# Swapping residues in a nanobody against a Granulicella receiver protein

The target is a response regulator receiver protein from Granulicella.

Target sequence: MKILIVDDELVVARTLSLIFEKHGFEVTTAYSAGEALIAAMSQVPDLVICDIDMPGRDGVDLMLDLGRELPGCPILVLTGLYGSLGRVQDTAKGLRQKVQILTKPCQPAELLREAGTMLKTA

Starting nanobody, numbered sequentially rather than by an antibody scheme: QVQLVESGGGLVQVGGSLRLSCVVSGSVSEYDAMGWYRQAPGKRREMVADIYIDDVTDYAGSVKGRFTISRDNAKKTSYLQMNNVKPEDTGVYYCRLILWDDYWGQGTQVTVSS

Structure prediction before any mutation:
């Protein structure tokens, strides 16, 4: 199972990558919404895990891009911003793929469990 | 809830050593990466060192070979051993939990004097 992890912060993306690789997932990382879309189009992942807080084009922009270009690809959104939650929920309602939202702080065990559930039902 | 408390800062002479500690209280996974960052007056906060799962470490070029990050998962504690300190190392040192949120401590002042 392939996972694309998207976070503009290298240390966060690398931390998430190590966690999922340790649990047997094949992981690709991207550090911007634009880079993420290119990677997803090149090699379609089984799940995209995306942090919302990215400079320039944010995670909501990526959700819209994925909804347009890869409507069969499930998205797990990570958000710690209350203002962003409403935007994320509204955007998710308009998408055809499965979208789940985890609010921070969230333990790595919960993240792994949710990702596993989404991969089983995708 | 998670709280981070730094300690061990203070005045240190050029070429000297200092050890910083950061205790994390609350629910923390063994998968969390920990880091140390610093901020000099008028400058942005910069990475000093990170420690990942499997104890893989990464360092800023300016401290490599002089500083060592470590952790004790049983005590939920991160350490920064600062050796051969330079005036440029002066600043407020913050510990960080890397994953999810920017969980920062209050900071501890390190001042390098001649």
């Amino acid at each position: 199972m392939k996972i694309l992890i998207v976070d503009d912060e290298l240390v966060v993306a690398r931390t998430l990558s190590l966690i999922f690789e340790k649990h047997g997932f094949e992981v690709t990382t991207a550090y911007s919404a634009g880079e993420a879309l290119i990677a997803a189009m090149s090699q379609v992942p089984d799940l995209v895990i995306c942090d919302i807080d990215m400079p320039g084009r944010d995670g909501v922009d990526l959700m819209l891009d994925l909804g347009r270009e890869l409507p069969g690809c499930p998205i797990l959104v990570l958000t710690g911003l209350y203002g962003s939650l409403g935007r994320v929920q509204d955007t998710a309602k308009g998408l055809r793929q499965k979208v789940q939202i985890l609010t921070k702080p969230c333990q790595p065990a919960e993240l792994l469990r949710e990702a596993g559930t989404m991969l089983k039902t995708a | 809830q998670v709280q981070l408390v730094e300690s061990g800062g203070g005045l240190v002479q050029v070429g000297g050593s200092l050890r910083l500690s950061c205790v994390v209280s609350g629910s923390v996974s063994e998968y969390d990466a920990m880091g140390w960052y610093r901020q000099a007056p008028g400058k942005r906060r910069e990475m000093v060192a990170d420690i990942y799962i499997d104890d893989v470490t990464d360092y800023a070029g300016s401290v490599k070979g002089r500083f060592t990050i470590s952790r004790d998962n049983a005590k939920k504690t991160s350490y920064l051993q600062m050796n051969n300190v330079k005036p440029e190392d002066t600043g407020v040192y913050y510990c960080r939990l890397i994953l999810w949120d920017d969980y920062w401590g209050q900071g501890t002042q390190v001042t390098v004097s001649s």

All structures and changes in binding here come from prediction, not measurement.

## A33L

Problem: What happens when the binder's small A33, in CDR1, grows into leucine?

Solution: The design ranks worse than the starting nanobody, which remains the incumbent. A33 rests against target T15, whereas the leucine version cannot be placed reliably on the target. There may be too little room for a larger side chain.

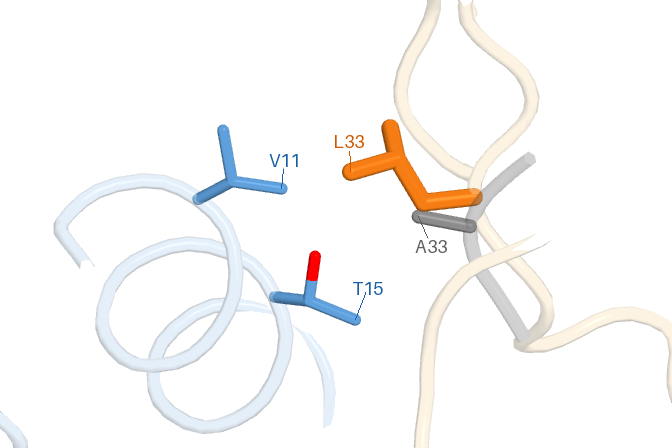
A33L with target V11 and T15, showing the old side chain in gray, the new one in orange and target residues in blue. Only one of the repeated predictions is pictured each time, with dashes for its possible hydrogen bonds; only those that persist from model to model count as bonds in the text.

## Y31R

Problem: How does arginine fare in place of the CDR1 tyrosine?

Solution: Predicted binding is about the same, and the incumbent stays. Y31 lies against target I19, K22, H23 and P108 and hydrogen-bonds to H23, while R31 only grazes I19. New contacts may compensate: binder E30, I53 and D54 meet target P108, I19 and L18, respectively.

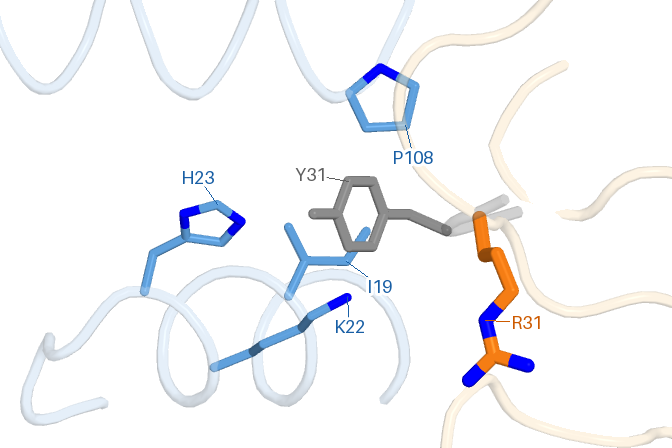
Y31R with target I19, K22, H23 and P108.

## W100H

Problem: What follows from shrinking the CDR3 tryptophan to histidine?

Solution: Computed binding goes up, making W100H the incumbent. W100 contacts target L78, C106, Q107 and L111, whereas the smaller, more polar histidine merely brushes P105 and Q107. These contacts do not explain the gain.

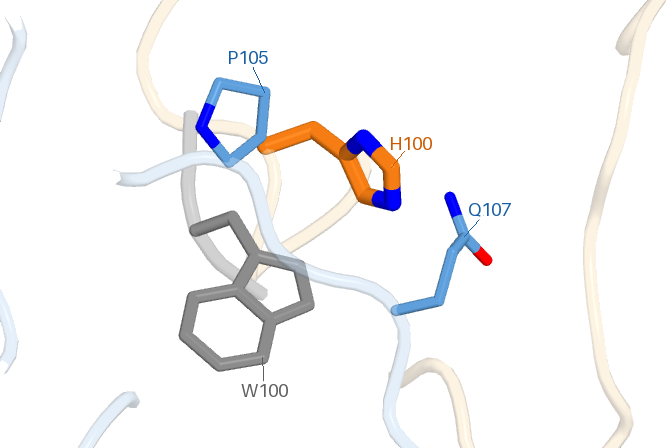
W100H with target P105 and Q107, the old binder overlaid on the new pose.

## S29D + Y31I + I53L

Problem: How do S29D and Y31I in CDR1 combine with I53L in CDR2?

Solution: Predicted affinity falls, and the swaps are dropped. Binder position 29 gives up a faint touch on target P108, and I31 keeps none of the tyrosine's contacts. L53 holds target L18 but loses K22. Thinner packing plausibly accounts for the decline, though no single swap can be blamed.

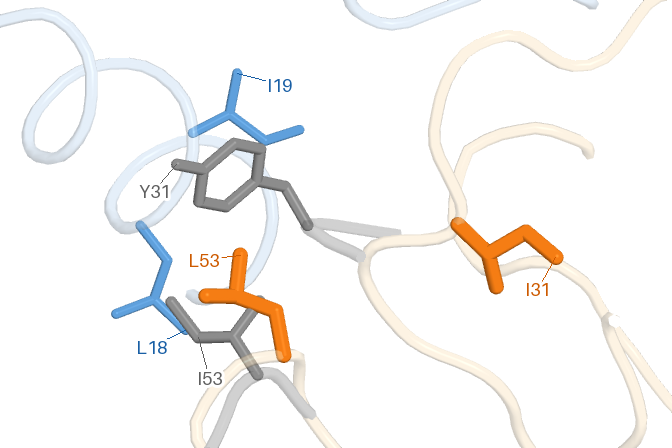
Y31I + I53L with target L18 and I19, the old binder overlaid on the new pose.

## I53M + I98V

Problem: What if two isoleucines give way to methionine in CDR2 and valine in CDR3?

Solution: This design ranks better and becomes the incumbent. M53 keeps target L18 and K22 and adds I19, while V98 keeps target V11 and V12 and adds T15. Binder Y31 loses target K22. A flexible methionine and a compact valine may fit the target helix more closely, but their contributions cannot be separated.

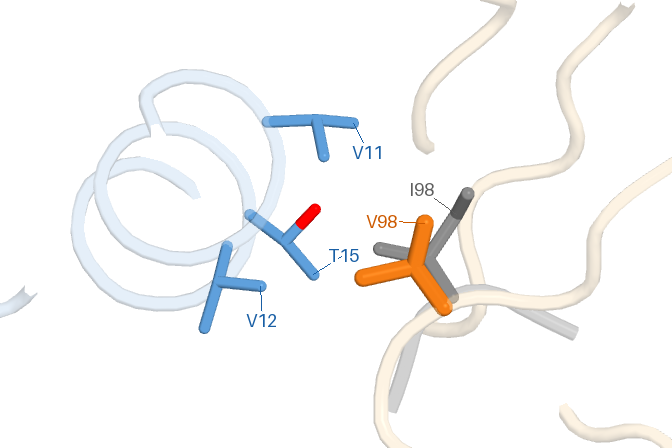
I98V with target V11, V12 and T15.

## Y52H + D101E

Problem: What is the effect of histidine at CDR2 position 52 with a longer acid at CDR3 position 101?

Solution: Predicted binding is weaker, so the incumbent holds. Like tyrosine, H52 contacts target V11, R14 and L18, but it trades packing on T15 for a hydrogen bond. E101 settles against target P105. Elsewhere, binder D54 and D58 lose their salt bridges to target K22 and R14, and binder Y31 loses its hydrogen bond to target H23. Those losses may outweigh the gains.

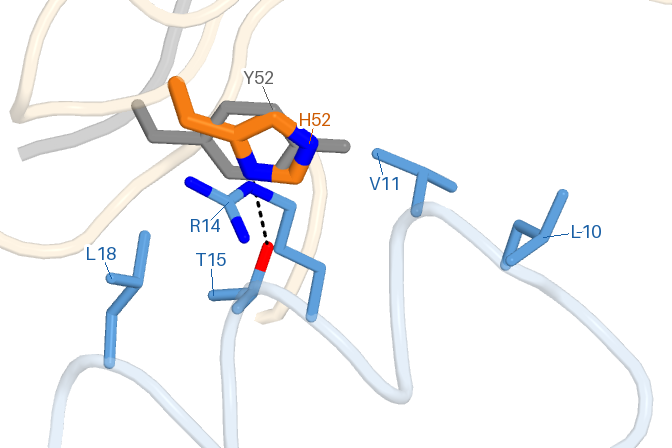
Y52H with target V11, R14, T15 and L18.

## Y52T + L99F

Problem: How does the binder fare when Y52T removes a ring from CDR2 and L99F adds one to CDR3?

Solution: It ranks far worse, and neither swap is kept. T52 loses target T15 and L18, and F99 contacts target T15 and I19 where leucine meets T15 and L16. The binder shifts, and its Y31 loses target P108 and the hydrogen bond to H23. This pair alone cannot show which swap is responsible.

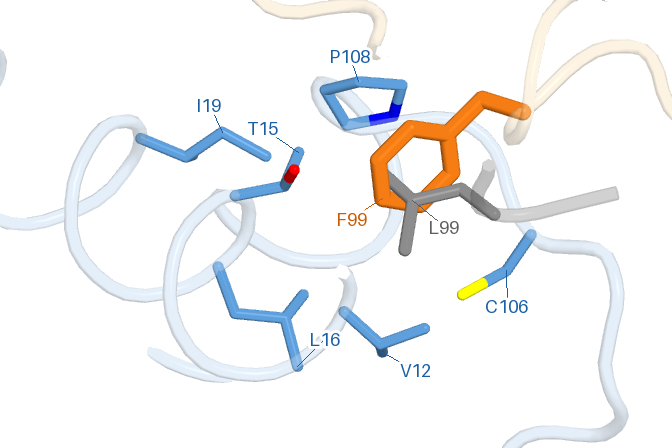
L99F with target T15, L16, I19 and their neighbours.

## Y52T

Problem: What does Y52T do by itself?

Solution: Computed binding goes down, leaving the incumbent in place. Threonine again reaches only target V11 and R14, and again the binder moves, its Y31 leaving target H23 and P108. This swap is thus enough to disturb the modelled pose. The tyrosine ring, spanning the target helix from V11 to L18, probably helps set the binder's orientation.

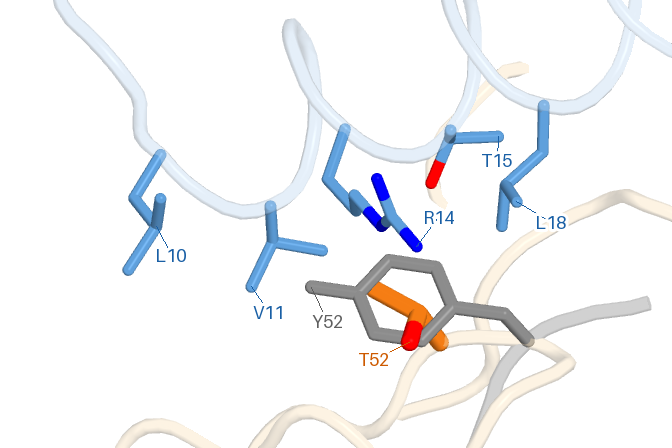
Y52T with target V11, R14, T15 and L18.

## Y31F + D50Y + M53E

Problem: What comes of Y31F in CDR1 together with D50Y and M53E in CDR2?

Solution: The design is expected to be a weaker binder and is set aside. Lacking a hydroxyl, F31 cannot hydrogen-bond to target H23, and it trades P108 for K22. Y50 contacts target V11, as aspartate does. E53 forms a salt bridge with target K22 but gives up methionine's packing on L18 and I19. Binder D54 and D58 lose their previous salt bridges, although D54 finds target R14, so the new charge may bring little net benefit.

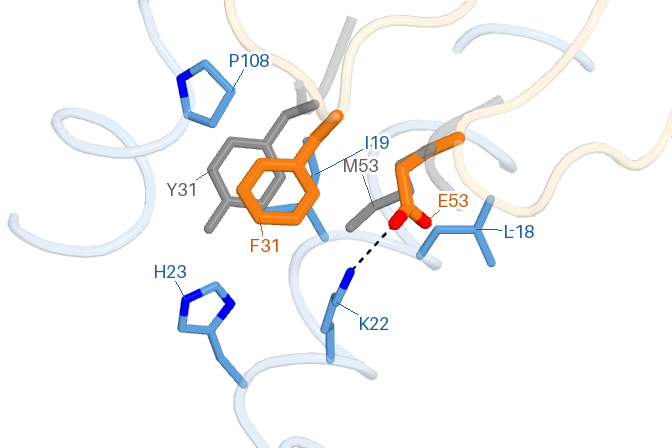
Y31F + M53E with target L18, I19, K22, H23 and P108.

## Y31F + A33N

Problem: What if Y31F is paired with A33N, also in CDR1?

Solution: Predicted affinity falls sharply, and the incumbent stands. In the incumbent, Y31 meets target I19, H23 and P108, and A33 meets target T15, but the new design has no dependable pose to compare. Both designs that enlarge A33 share this problem, suggesting a tight space, though Y31F may contribute here.

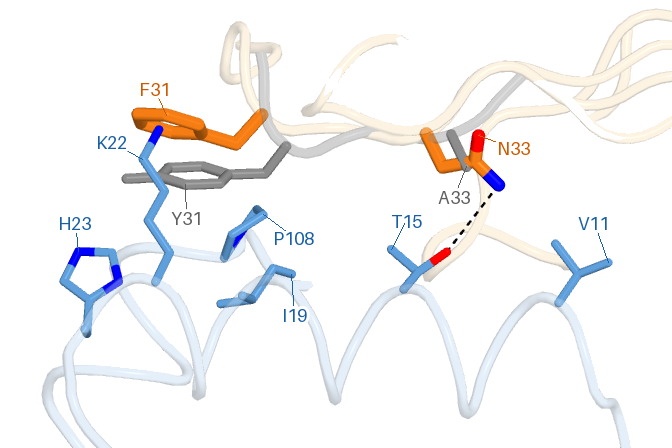
Y31F + A33N with target T15, I19, H23, P108 and their neighbours.

## D50V + Y52R + D54Q

Problem: What happens when CDR2 sheds two acids through D50V and D54Q and gains a base through Y52R?

Solution: The design ranks worse and is not carried forward. V50 still contacts target V11. R52 hydrogen-bonds to target T15 and the V11 backbone, but brings its positive charge near R14. Q54 replaces the salt bridge to target K22 with a hydrogen bond and packing, and binder D101 now sits near target E9. Repulsion between like charges may outweigh the added hydrogen bonds.

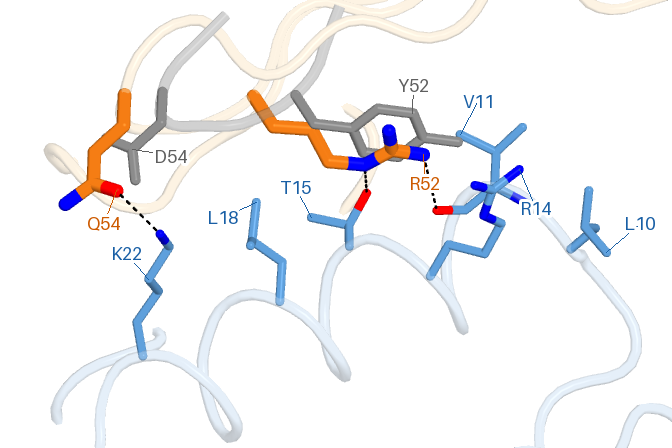
Y52R + D54Q with target V11, R14, T15, L18 and K22.

## D54G + L99F + H100W

Problem: How does D54G in CDR2 work alongside L99F and the return of W100 in CDR3?

Solution: Predicted binding is far stronger, and this becomes the incumbent. F99 keeps target T15 and L16 and adds I19. Where histidine only skims target P105, W100 lies against L16, K104, P105 and C106 and hydrogen-bonds to the C106 backbone. The gain comes despite G54 giving up the salt bridge to target K22 and binder Y31 leaving target H23.

W100 sits differently than in the starting nanobody, which may be why tryptophan is dispensable there yet belongs to a much better design here. The adjacent rings could be burying nonpolar surface together, but this design does not isolate any swap.

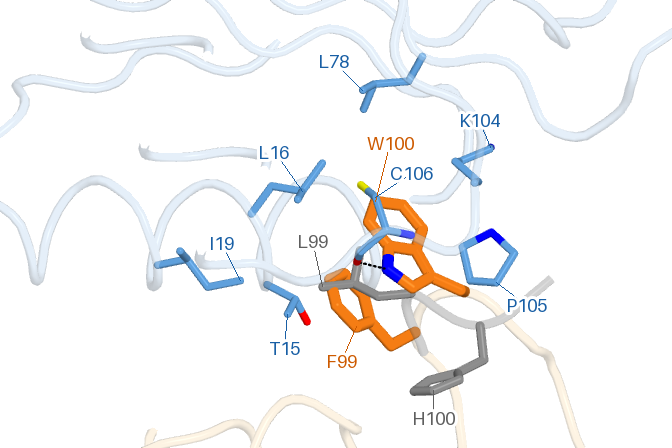
L99F + H100W with target T15, L16, I19, L78, K104, P105 and C106.

## Y52H + D58G + V98I

Problem: What results from Y52H and D58G in CDR2, with isoleucine restored at CDR3 position 98?

Solution: Computed binding goes down steeply, so the incumbent remains. H52 adds a hydrogen bond to target T15, I98 extends from target V11 to V12 and T15, and G58 loses the salt bridge to target R14. Meanwhile, binder W100 loses target L16, K104 and its hydrogen bond to C106. Unseating this unchanged residue may cost more than the new contacts supply.

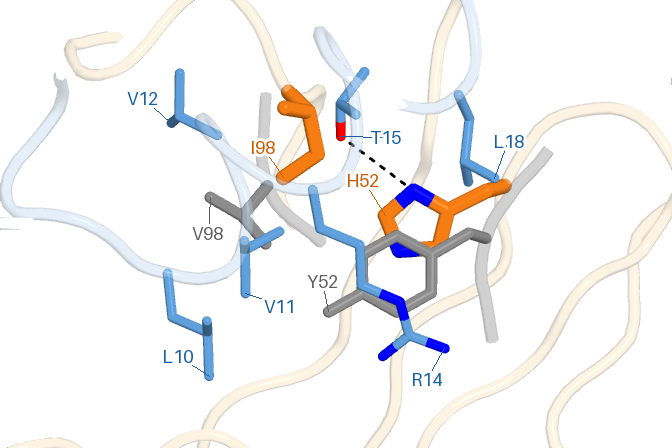
Y52H + V98I with target V11, V12, R14, T15 and L18.

## Y52E + V56E

Problem: How do glutamates fare at CDR2 positions 52 and 56?

Solution: A much weaker binder is expected, and both swaps are discarded. E52 makes a salt bridge with target R14 but loses tyrosine's contacts with V11 and L18. E56 scarcely reaches target L18, on which valine rests. An ion pair seems a poor exchange for covering these nonpolar side chains.

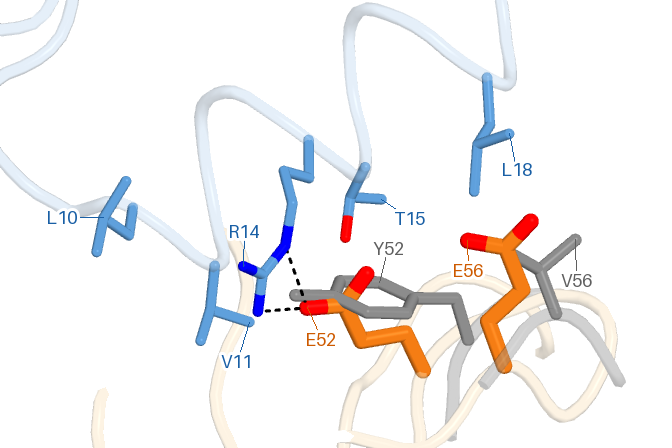
Y52E + V56E with target V11, R14, T15 and L18.

## V98T

Problem: What changes when the CDR3 valine becomes threonine, similar in shape but polar?

Solution: Predicted affinity is essentially level, and the incumbent keeps valine. Either side chain contacts target V11, suggesting that a small branched shape suffices. Binder W100 picks up target V12. Target E9 loses both its salt bridge to binder R96 and its like-charge neighbour, binder D102, changes that may offset each other.

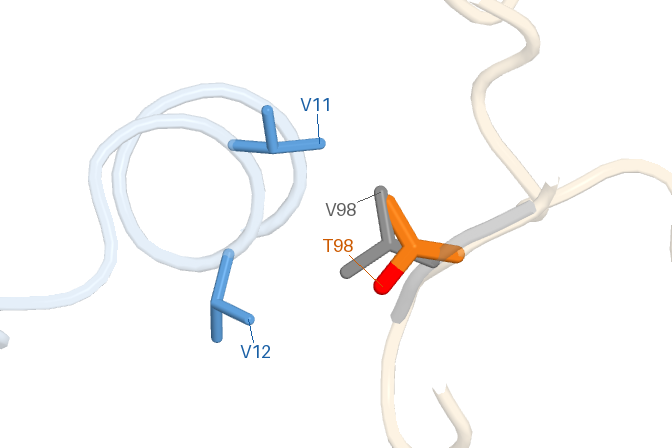
V98T with target V11 and V12.

## D58A

Problem: What is the effect of trimming the CDR2 aspartate at 58 to alanine?

Solution: The design ranks about the same, so D58 stays. Alanine gives up the salt bridge to target R14 and makes no lasting contact of its own. The bridge apparently adds little, as is common when water competes for both charges.

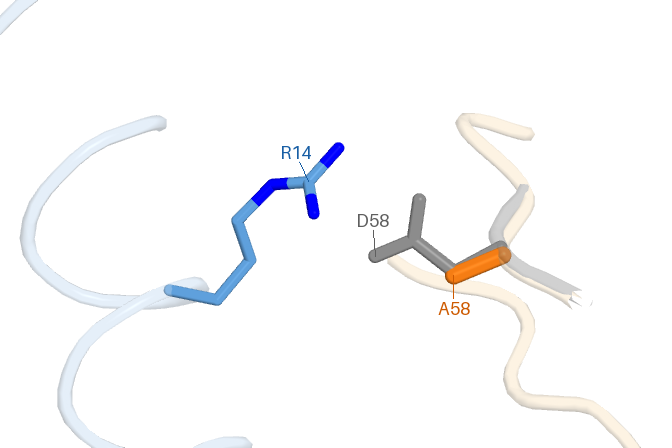
D58A with target R14.

## Y52T + V56T + R96G

Problem: What do threonines at CDR2 positions 52 and 56 do together with R96G in CDR3?

Solution: Predicted binding is far weaker, and the incumbent is unchanged. The swaps replace Y52, which covers target V11, R14 and L18; V56, which also meets L18; and R96, which pairs with target E9. No trustworthy pose emerges, so the cause is uncertain, although Y52T alone is unfavorable in an earlier background.

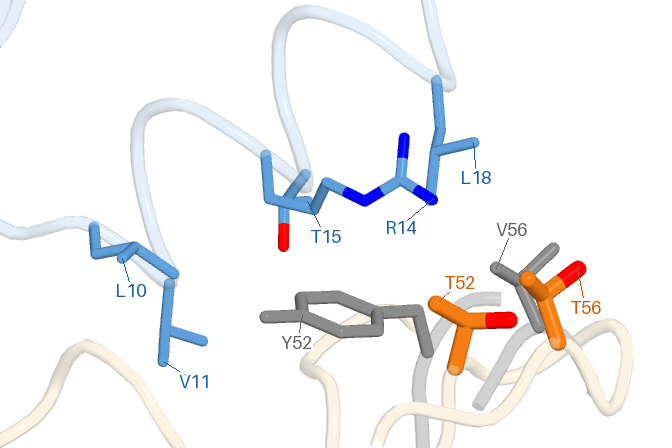
Y52T + V56T with target V11, R14, T15 and L18, the variant overlaid on the earlier design's pose.

## F99L

Problem: What happens if CDR3 position 99 alone returns to leucine?

Solution: Predicted affinity falls a long way, and F99 is retained. Leucine keeps target T15 but loses L16 and I19. This single swap shows that phenylalanine matters in the incumbent, probably because its broad ring covers both nonpolar residues. It is no guarantee, however: in Y52T + L99F the ring misses target L16 and the design ranks far worse.

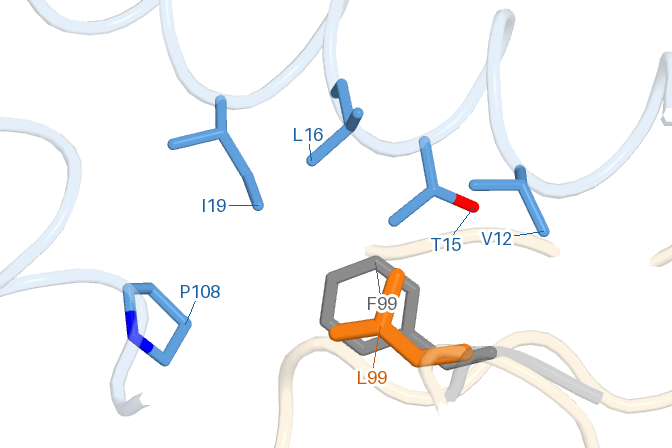
F99L with target V12, T15, L16, I19 and P108.

## D50N + Y52M + F99M

Problem: How does D50N in CDR2 fare with methionines replacing the rings at binder positions 52 and 99?

Solution: The design ranks far worse, and the incumbent stays. N50 meets target V11 more fully than aspartate does, but M52 loses target L18 and M99 loses target I19. Binder W100 also loses target K104 and its hydrogen bond to C106. Flexible hydrophobic chains appear not to reproduce the rings' coverage, though the three effects are entangled.

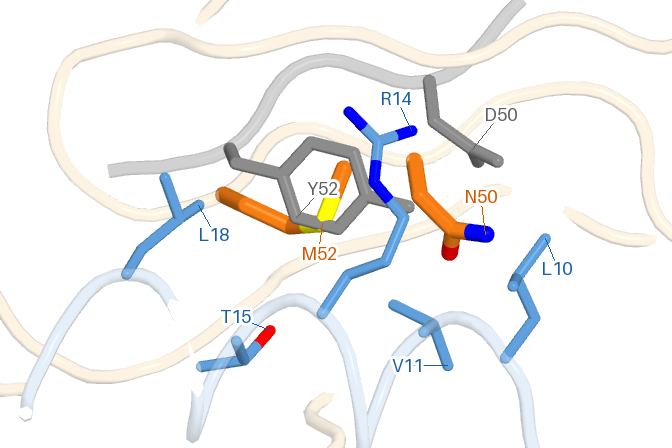
Y52M + D50N with target V11, R14, T15 and L18.

## I53M + D54G + I98V + L99F

The best design overall is the incumbent produced by D54G + L99F + H100W. With W100 restored, it differs from the start by I53M + D54G + I98V + L99F. It ranks far better than the starting nanobody, and its interface is predicted with confidence.

Final sequence: QVQLVESGGGLVQVGGSLRLSCVVSGSVSEYDAMGWYRQAPGKRREMVADIYMGDVTDYAGSVKGRFTISRDNAKKTSYLQMNNVKPEDTGVYYCRLVFWDDYWGQGTQVTVSS

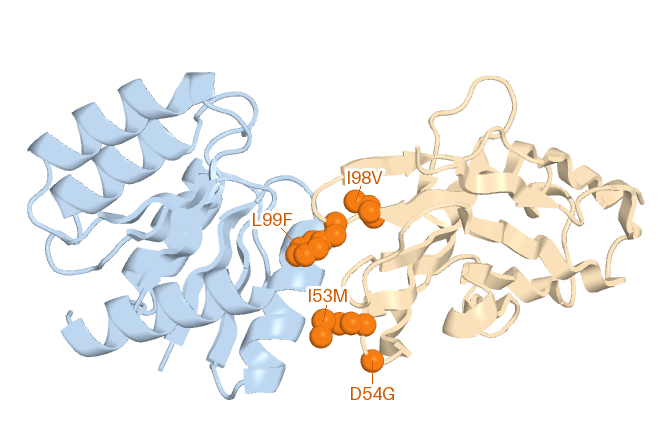
The whole final complex, with the target in pale blue, the binder in pale orange and side chains that differ from the start as orange spheres.

The predictions favor a binder that covers the target's helical face at V11, T15, L16, L18 and I19 with aromatic and other nonpolar side chains. Single swaps support two binder rings most directly: Y52, across target V11, R14 and L18, and F99, across target T15, L16 and I19. Binder W100 extends the interface to the target's K104–C106 loop, but its value appears to depend on how it is seated.

Around these, the favored binder has flexible, nonpolar M53 on target L18 and I19, V56 on target L18, and a small branched valine or threonine at 98 against target V11. Binder Y31 covers target I19 and P108, though arginine is tolerated there in the starting background. The salt bridges from binder D58 and R96 seem secondary, since each can disappear with little change in predicted binding.

The predictions argue against enlarging binder A33, replacing the rings at 52 or 99, placing a positive charge beside target R14, or trading nonpolar coverage of the helix for new salt bridges.